A leucine on one helix of bacterial 6,7-dimethyl-8-ribityllumazine synthase, an enzyme of riboflavin biosynthesis, marked the site studied here. Flanked by an aspartate and an arginine, it formed part of a nonpolar patch that extended onto a second helix. Every structure and binding outcome described below was predicted by computation, and none was measured.

Target sequence: MSTDSPTTPTSRPWSPTVVEALLDGTGMRIGIVCGRFNDLVTERLLAGAEGGLRRHGVDGDDVTVVWVPGGYEIPLVARRLAASGGCDAVIALGAVIRGATGHYDQVANQVAAGLQRASMDTDVPVVFGVLTVESIEQALERAGTKAGNKGEEAAVTAIEMVDVLRRLPGPSA

Starting minibinder, 65 residues: QKYQFKNEKEKIRVLLEMAEELKEELKGIDDIREALKIGYAYGKKRFDEEDAKDFLIAFQLLLQQ

Predicted structure:
Amino acid sequence: MSTDSPTTPTSRPWSPTVVEALLDGTGMRIGIVCGRFNDLVTERLLAGAEGGLRRHGVDGDDVTVVWVPGGYEIPLVARRLAASGGCDAVIALGAVIRGATGHYDQVANQVAAGLQRASMDTDVPVVFGVLTVESIEQALERAGTKAGNKGEEAAVTAIEMVDVLRRLPGPSA
Amino acid sequence: QKYQFKNEKEKIRVLLEMAEELKEELKGIDDIREALKIGYAYGKKRFDEEDAKDFLIAFQLLLQQ
Repeated sequence: MSTDSPTTPTSRPWSPTVVEALLDGTGMRIGIVCGRFNDLVTERLLAGAEGGLRRHGVDGDDVTVVWVPGGYEIPLVARRLAASGGCDAVIALGAVIRGATGHYDQVANQVAAGLQRASMDTDVPVVFGVLTVESIEQALERAGTKAGNKGEEAAVTAIEMVDVLRRLPGPSA
Repeated sequence: QKYQFKNEKEKIRVLLEMAEELKEELKGIDDIREALKIGYAYGKKRFDEEDAKDFLIAFQLLLQQ
């Protein structure tokens, strides 16, 4: 009887399942770990992160902020918060700036690796919001001088990751 | 009279130049906390509130290098 035209392919689309987060932080519990070494920069990053969380619906009563002496201490506390069952995500904030000391690469790499391990070990997002920059000029550009704020970006990333994981099958489902 | 900046790039450049100059003027002061008190007063006198905060950040970072 009637058939489809042979001049065009079947119009049935190839339609993968797309998982895409909503940036709605309502009900999320967020831990923030701040390194005190460059505390004025880190305070600016924290203000950015707090603003980002607030703008996306995270209740301030659901946010825990922990200050530690420096970058080396950040991964331990981040892991403790992530493993506690009390945080849906953790944000790490701090600043490591290449300078006169020879320790920049060691601190930056150790913090990044420790945070990634904390996240993978706990199945909880642990967001790397630590500035690792080559100069003071770069730090100022990334810490809320209107060119952007890495703390705010980290807050948005945390919310997005919590929602993405909640939409995936997994141990936390 | 407070400094005004055309854009963020100029602001950062000027703040760093002024912070470097202040650090050199304070070369004989070994106590970072005393230097930061001077930097706070210096910035408050020359910049509006938000720019003064950015100046103090630049100055602290420079001192801690």

That leucine, target L40, met L56, I57 and Q60 on helix 3 of the binder, while binder helix 1 lay against target I136, E137, L140 and E141. Each trial made changes to the best binder so far, called the reference, and was judged against it.

## Trial 1: four positions on two helices

E8D+I12V+Q60Y+Q64N was inferior to the starting design by the score. On binder helix 1, E8 had rested against target T145 and K146, and I12 against E137, L140 and E141. On helix 3, Q60 had formed hydrogen bonds with target D39 and the L40 backbone, and Q64 with the F37 backbone. The variant could not be placed reliably, and no single change could be blamed.

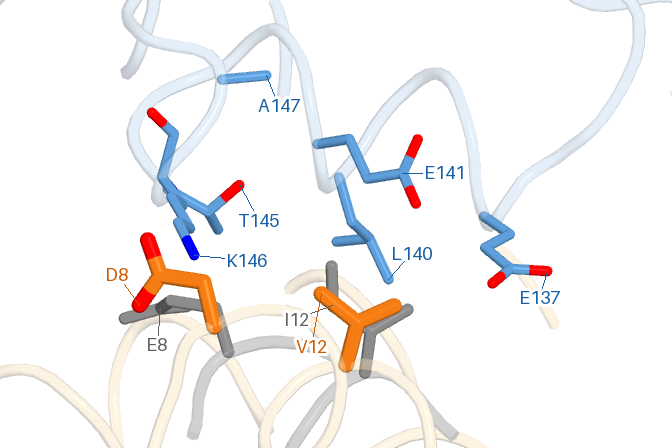
I12V and E8D near target E137, L140, E141, T145 and K146, with old side chains gray, new ones orange and target residues blue. Throughout, dashed lines are the polar contacts of just the one model drawn; the discussion ignores those that don't recur across predictions.

## Trial 2: valine at position 16

With L16V, predicted binding was improved, and the variant became the reference. The leucine on helix 1 had touched target I136, E137 and L140, whereas valine reached only E137, and binder L61 also lost target V41. These losses did not explain the gain, although a shorter side chain may have let the helices settle together more comfortably.

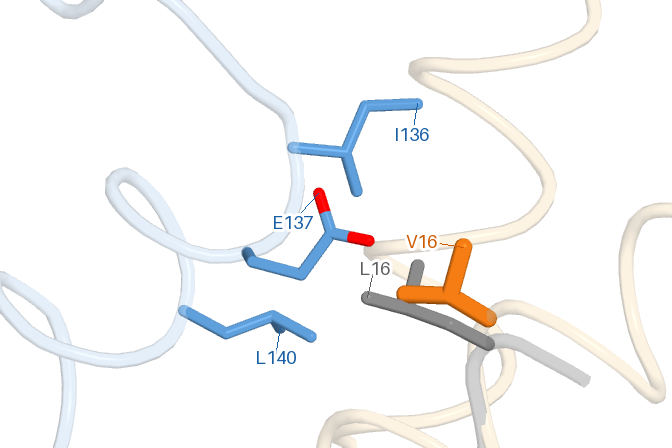
L16V beside target I136, E137 and L140.

## Trial 3: nonpolar changes along helix 3

The modelled interaction became much weaker with L56I+A58L+L61A+Q64M. In the reference, binder L56 had contacted target L40, L61 had met N38, I97 and I136, and Q64 had lain against F37. Binder A58 had only grazed target I136 and L140, so leucine there may have caused crowding, but no dependable binding geometry emerged to test that idea.

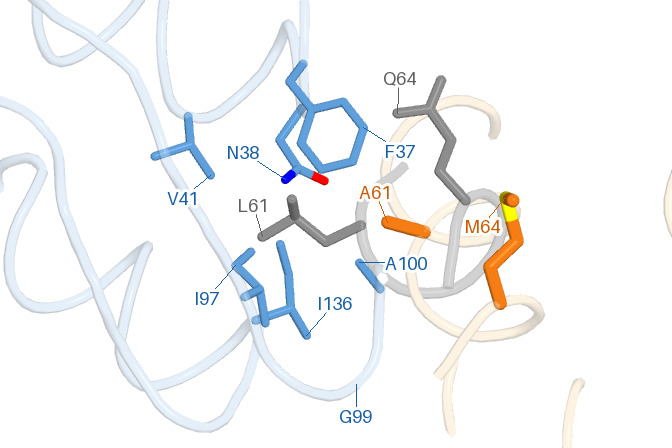
L61A and Q64M among target F37, N38, V41, I97 and I136.

## Trial 4: charges and tyrosines on helix 3

K53E+D54Y+L56Y+Q60K left predicted binding essentially unchanged, and the reference was kept. The salt bridge to target R44 passed from binder D54 to E53, while Y54 lay against that arginine and hydrogen-bonded to it. Binder Y56 and K60 both touched target L40, but the hydrogen bonds of Q60 disappeared. Elsewhere, binder R13 gained target E137, and binder I57 lost target V41. Gains around the arginine plausibly offset the losses.

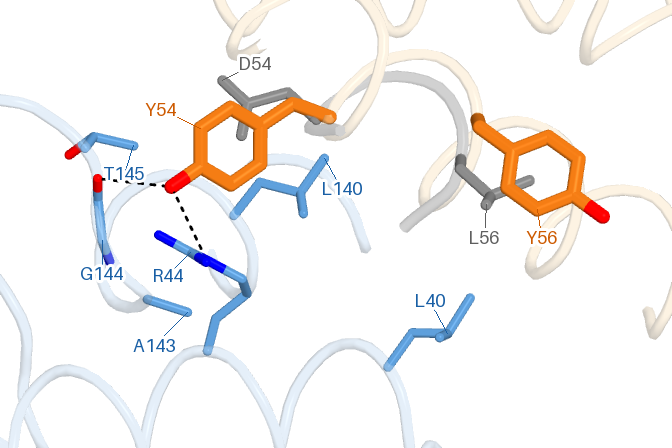
D54Y and L56Y with target L40, R44 and L140.

## Trial 5: methionine at position 57

I57M was predicted to be harmful and was dropped. Methionine kept this helix 3 position in contact with target L40, V41, R44 and L140 and also reached A143, while binder A58 and L61 gained target L140 and V41, respectively. The contacts therefore gave no reason for the decline. A flexible methionine may have cost more to immobilize than the branched isoleucine.

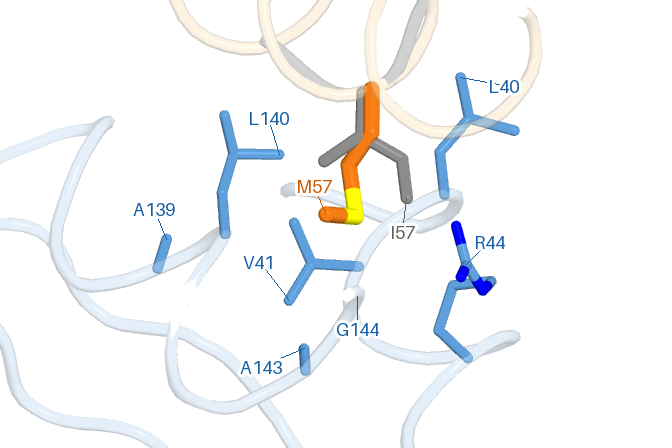
I57M amid target L40, V41, R44, L140 and A143.

## Trial 6: isoleucine at position 60

The Q60I variant was expected to be a weaker binder than the reference. Isoleucine still touched target L40, but without an amide it could not hydrogen-bond to D39 or the L40 backbone. Neighboring binder residues L56, I57 and L61 also lost target L40, V41 and N38, respectively, suggesting that glutamine had helped to seat this stretch of helix 3.

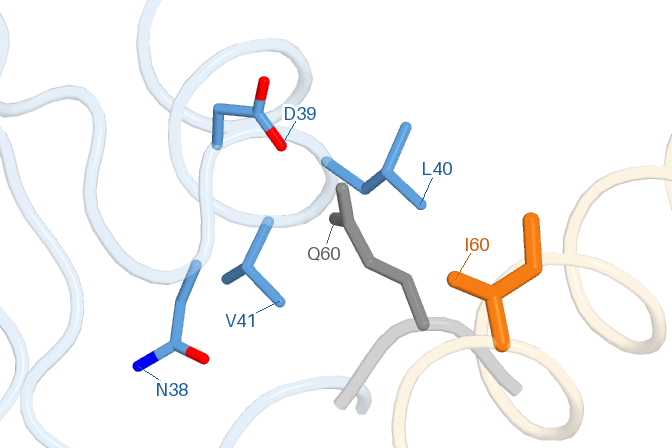
Q60I next to target N38, D39, L40 and V41.

## Trial 7: position 11 and the end of helix 3

K11R+L61A+L62A+Q64N proved far superior by the score, and all four changes were carried forward. Binder L61 had contacted target N38, I97 and I136; alanine retained only I136, which A62 now merely brushed. Binder N64 stayed against target F37 and added a hydrogen bond to N38, while position 11 made no lasting contact before or after.

Elsewhere, binder Q65 gained a hydrogen bond to the target R98 backbone, and binder V16 and D54 reached target I136 and L140, respectively. Trimming two leucines may have allowed a closer approach, although no change was tested alone.

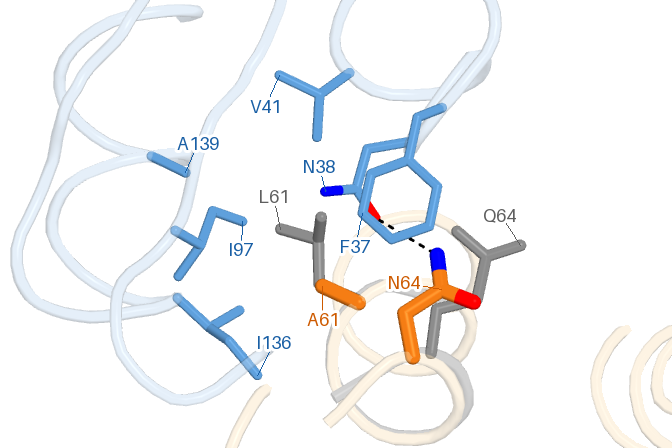
L61A and Q64N near target F37, N38, I97 and I136.

## Trial 8: aromatic and aliphatic changes

Predicted binding was sharply reduced by I12M+E20F+I57V+Q60Y, so the reference stood. Binder I12 and I57 had both met target L140, E20 had scarcely reached I136, and Q60 had hydrogen-bonded to D39 and the L40 backbone. The variant had no trustworthy placement. Disturbing both isoleucines together with the glutamine may have removed too much support at once.

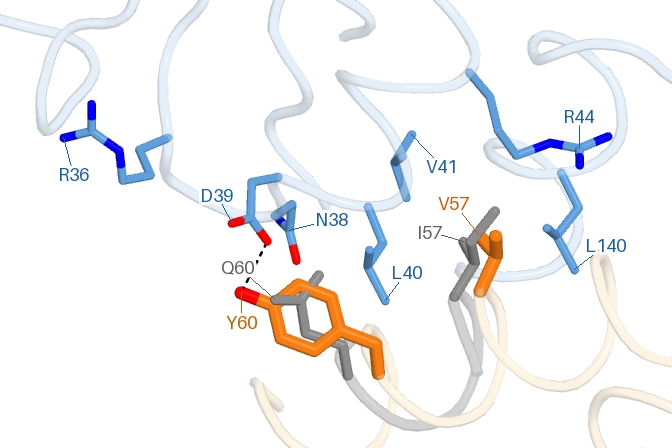
Q60Y and I57V with target N38, D39, L40, V41 and L140.

## Trial 9: aspartate at position 60

Q60D alone made the modelled interaction far weaker. Aspartate still touched target L40 but lost the glutamine's hydrogen bonds and its contact with N38. Further along the binder, N64 let go of target F37 and N38, and Q65 of G99. Aspartate is shorter, has no side-chain donor and carries the same charge as target D39, all of which probably contributed.

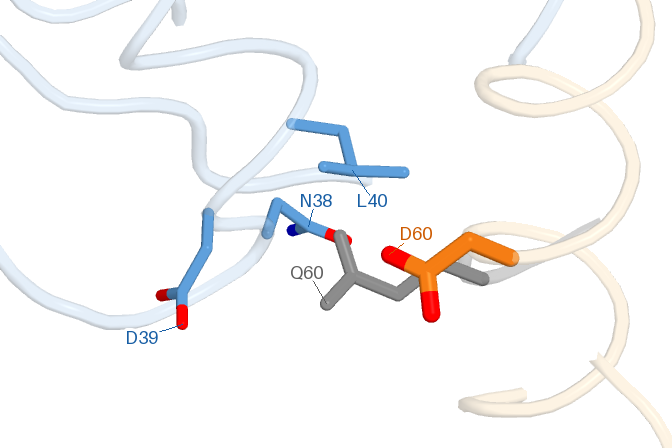
Q60D beside target N38, D39 and L40.

## Trial 10: changes across the interface

V16P+D54K+I57V+Q65M was far inferior by the score, and its bound arrangement remained uncertain. Proline may have distorted helix 1 where V16 had met target I136 and E137, and lysine reversed the charge that had paired with target R44. Valine shortened a central nonpolar side chain, while methionine replaced a residue hydrogen-bonded to the target R98 backbone. Their effects could not be separated.

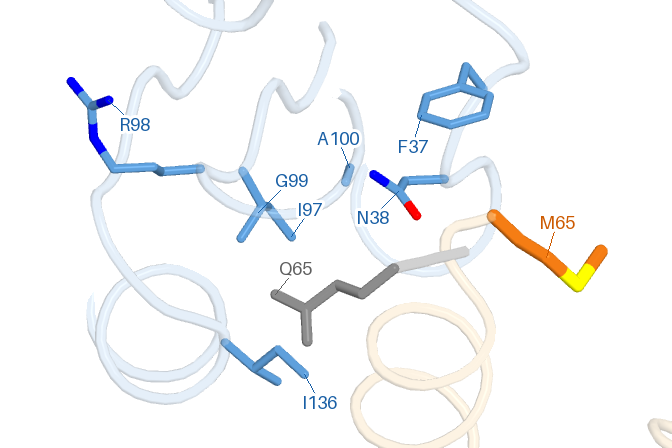
Q65M, with the variant laid onto the earlier design's pose, near target R98, G99 and A100.

## Trial 11: positions outside the contact surface

E17K+K27R+I32E+F59L was predicted to be helpful and gave the new reference. None of the original residues had steadily touched the target, nor did K17, R27 or L59. E32, on binder helix 2, came near the like-charged target D39, normally a liability. Binder Q60 did gain a hydrogen bond to the D39 backbone, so the benefit may have been indirect, but contacts at the changed positions did not explain it.

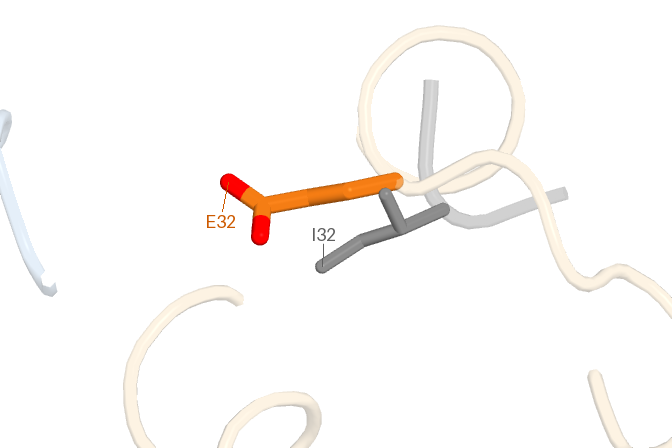
I32E, with no target residue close enough to be drawn.

## Trial 12: changes on all three helices

I12V+L36F+Q60Y+A61D was expected to give a much weaker binder and was discarded. No reliable complex was obtained. Binder I12 had contacted target E137, L140 and E141, whereas L36 had only skimmed L40. Tyrosine probably could not reproduce the hydrogen bonds of Q60, and aspartate introduced a charge where A61 had met the nonpolar target I136.

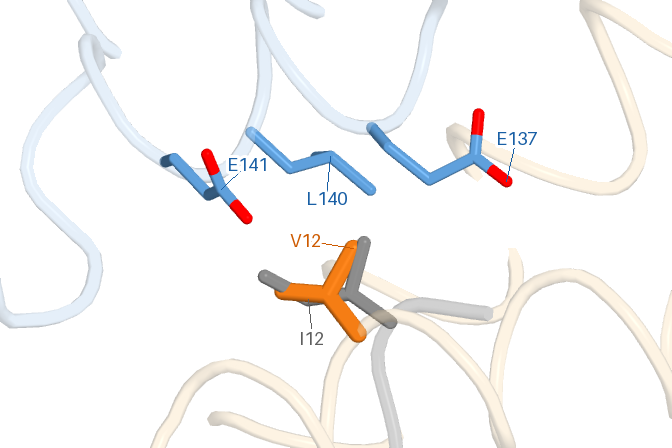
I12V against target E137, L140 and E141.

## Trial 13: arginines and valines

With I12R+V16R+I57V+Q65V, predicted binding was greatly reduced. Binder I12 and V16 had both touched target E137, so arginines might have seemed complementary, but these positions had also covered the nonpolar L140 and I136, respectively. The valines altered residues that had met target L40 and R98. Poor accommodation of long, charged side chains was one possible cause, though the variant found no well-defined position.

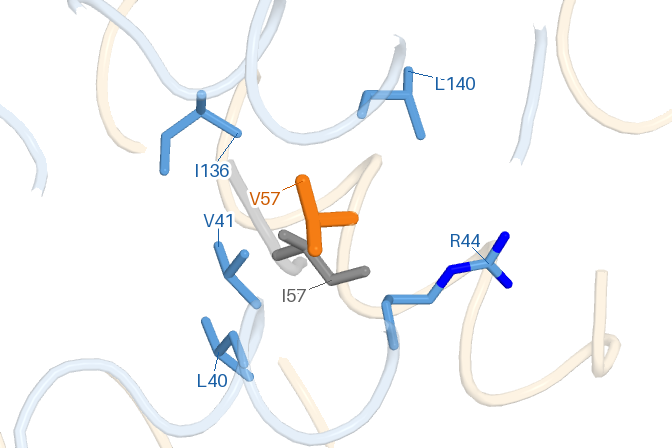
I57V among target L40, V41, R44, I136 and L140.

## Trial 14: positions 12, 56, 61 and 65

I12K+L56M+A61P+Q65F was predicted to be very harmful. Binder I12 had lain against target L140, L56 against L40 and A61 against I136, while Q65 had bonded to the R98 backbone. The new contacts could not be assigned with confidence. Proline may have disrupted helix 3, and lysine may have suited position 12 poorly, but neither was isolated.

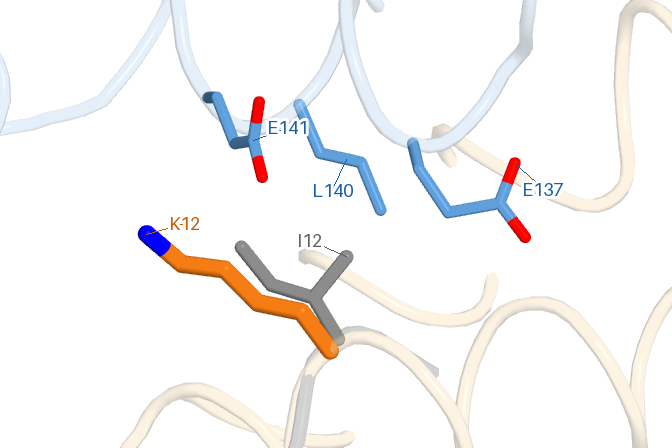
I12K, with the variant superimposed on the earlier design's pose, near target E137, L140 and E141.

## Trial 15: valine at position 54

The modelled interaction became weaker with D54V, which was not retained. Valine preserved the contact with target L140 but could not form the salt bridge to R44. Binder E50 paired with that arginine instead, apparently without fully making up for the aspartate.

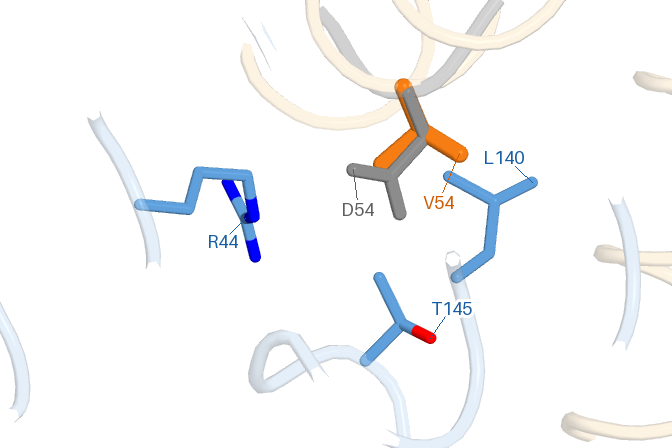
D54V beside target R44, L140 and T145.

## Trial 16: leucine at position 16

V16L, which restored the starting residue, was far inferior to the reference by the score. Leucine touched target I136 and E137 as valine had, but binder I12 lost target L140, and Q60 lost its bond to the D39 backbone. Binder L36 gained target L40, while binder R11 approached the like-charged target K146. Together with trial 2, this suggested that extra bulk here shifted the binder unfavorably.

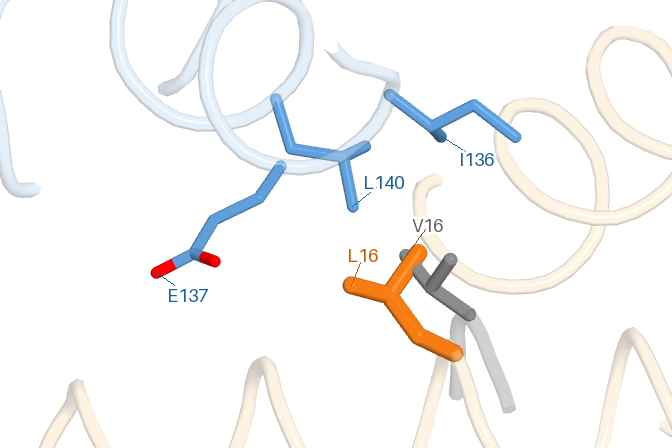
V16L next to target I136, E137 and L140.

## The resulting design and the site's preferences

The best design came from trial 11 and carried K11R+L16V+E17K+K27R+I32E+F59L+L61A+L62A+Q64N. It was far superior to the start by the score, and its interface was predicted with confidence.

Final sequence: QKYQFKNEKERIRVLVKMAEELKEELRGIDDEREALKIGYAYGKKRFDEEDAKDFLIALQAALNQ

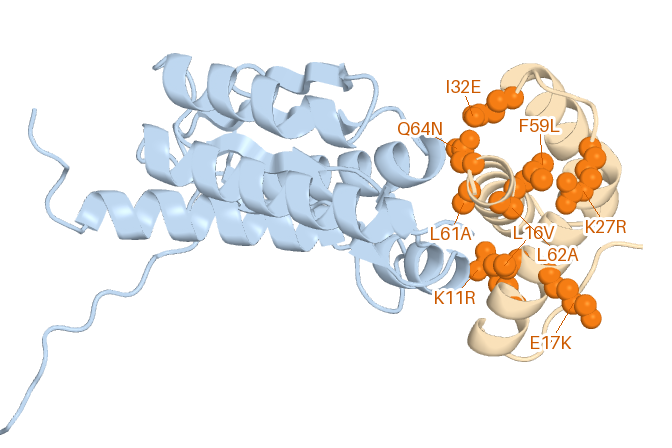
The whole final complex, with the target pale blue, the binder pale orange and side chains that differ from the start as orange spheres.

The predictions favored compact nonpolar side chains on the target's two helices: binder I57 against L40, V41 and L140, I12 against E137, L140 and E141, and V16 against I136 and E137. Single changes supported isoleucine over methionine at 57 and valine over leucine at 16, whereas position 12 was varied only in combinations.

Around this core they favored specific polar partners, above all binder Q60, whose amide suited target D39 and the adjacent backbone, and D54 opposite target R44. Replacing these was predicted to be harmless only in one combination that gave R44 new partners. Binder A61, A62 and N64 were favored as a group, along with R11, leaving N64 bonded to target N38 and Q65 to the R98 backbone.

The changes to avoid, by these predictions, were leucine at 16, methionine at 57, valine at 54, and isoleucine or especially aspartate at 60. Less direct evidence argued against prolines in the contacting helices and charged side chains at 12, 16 or 61.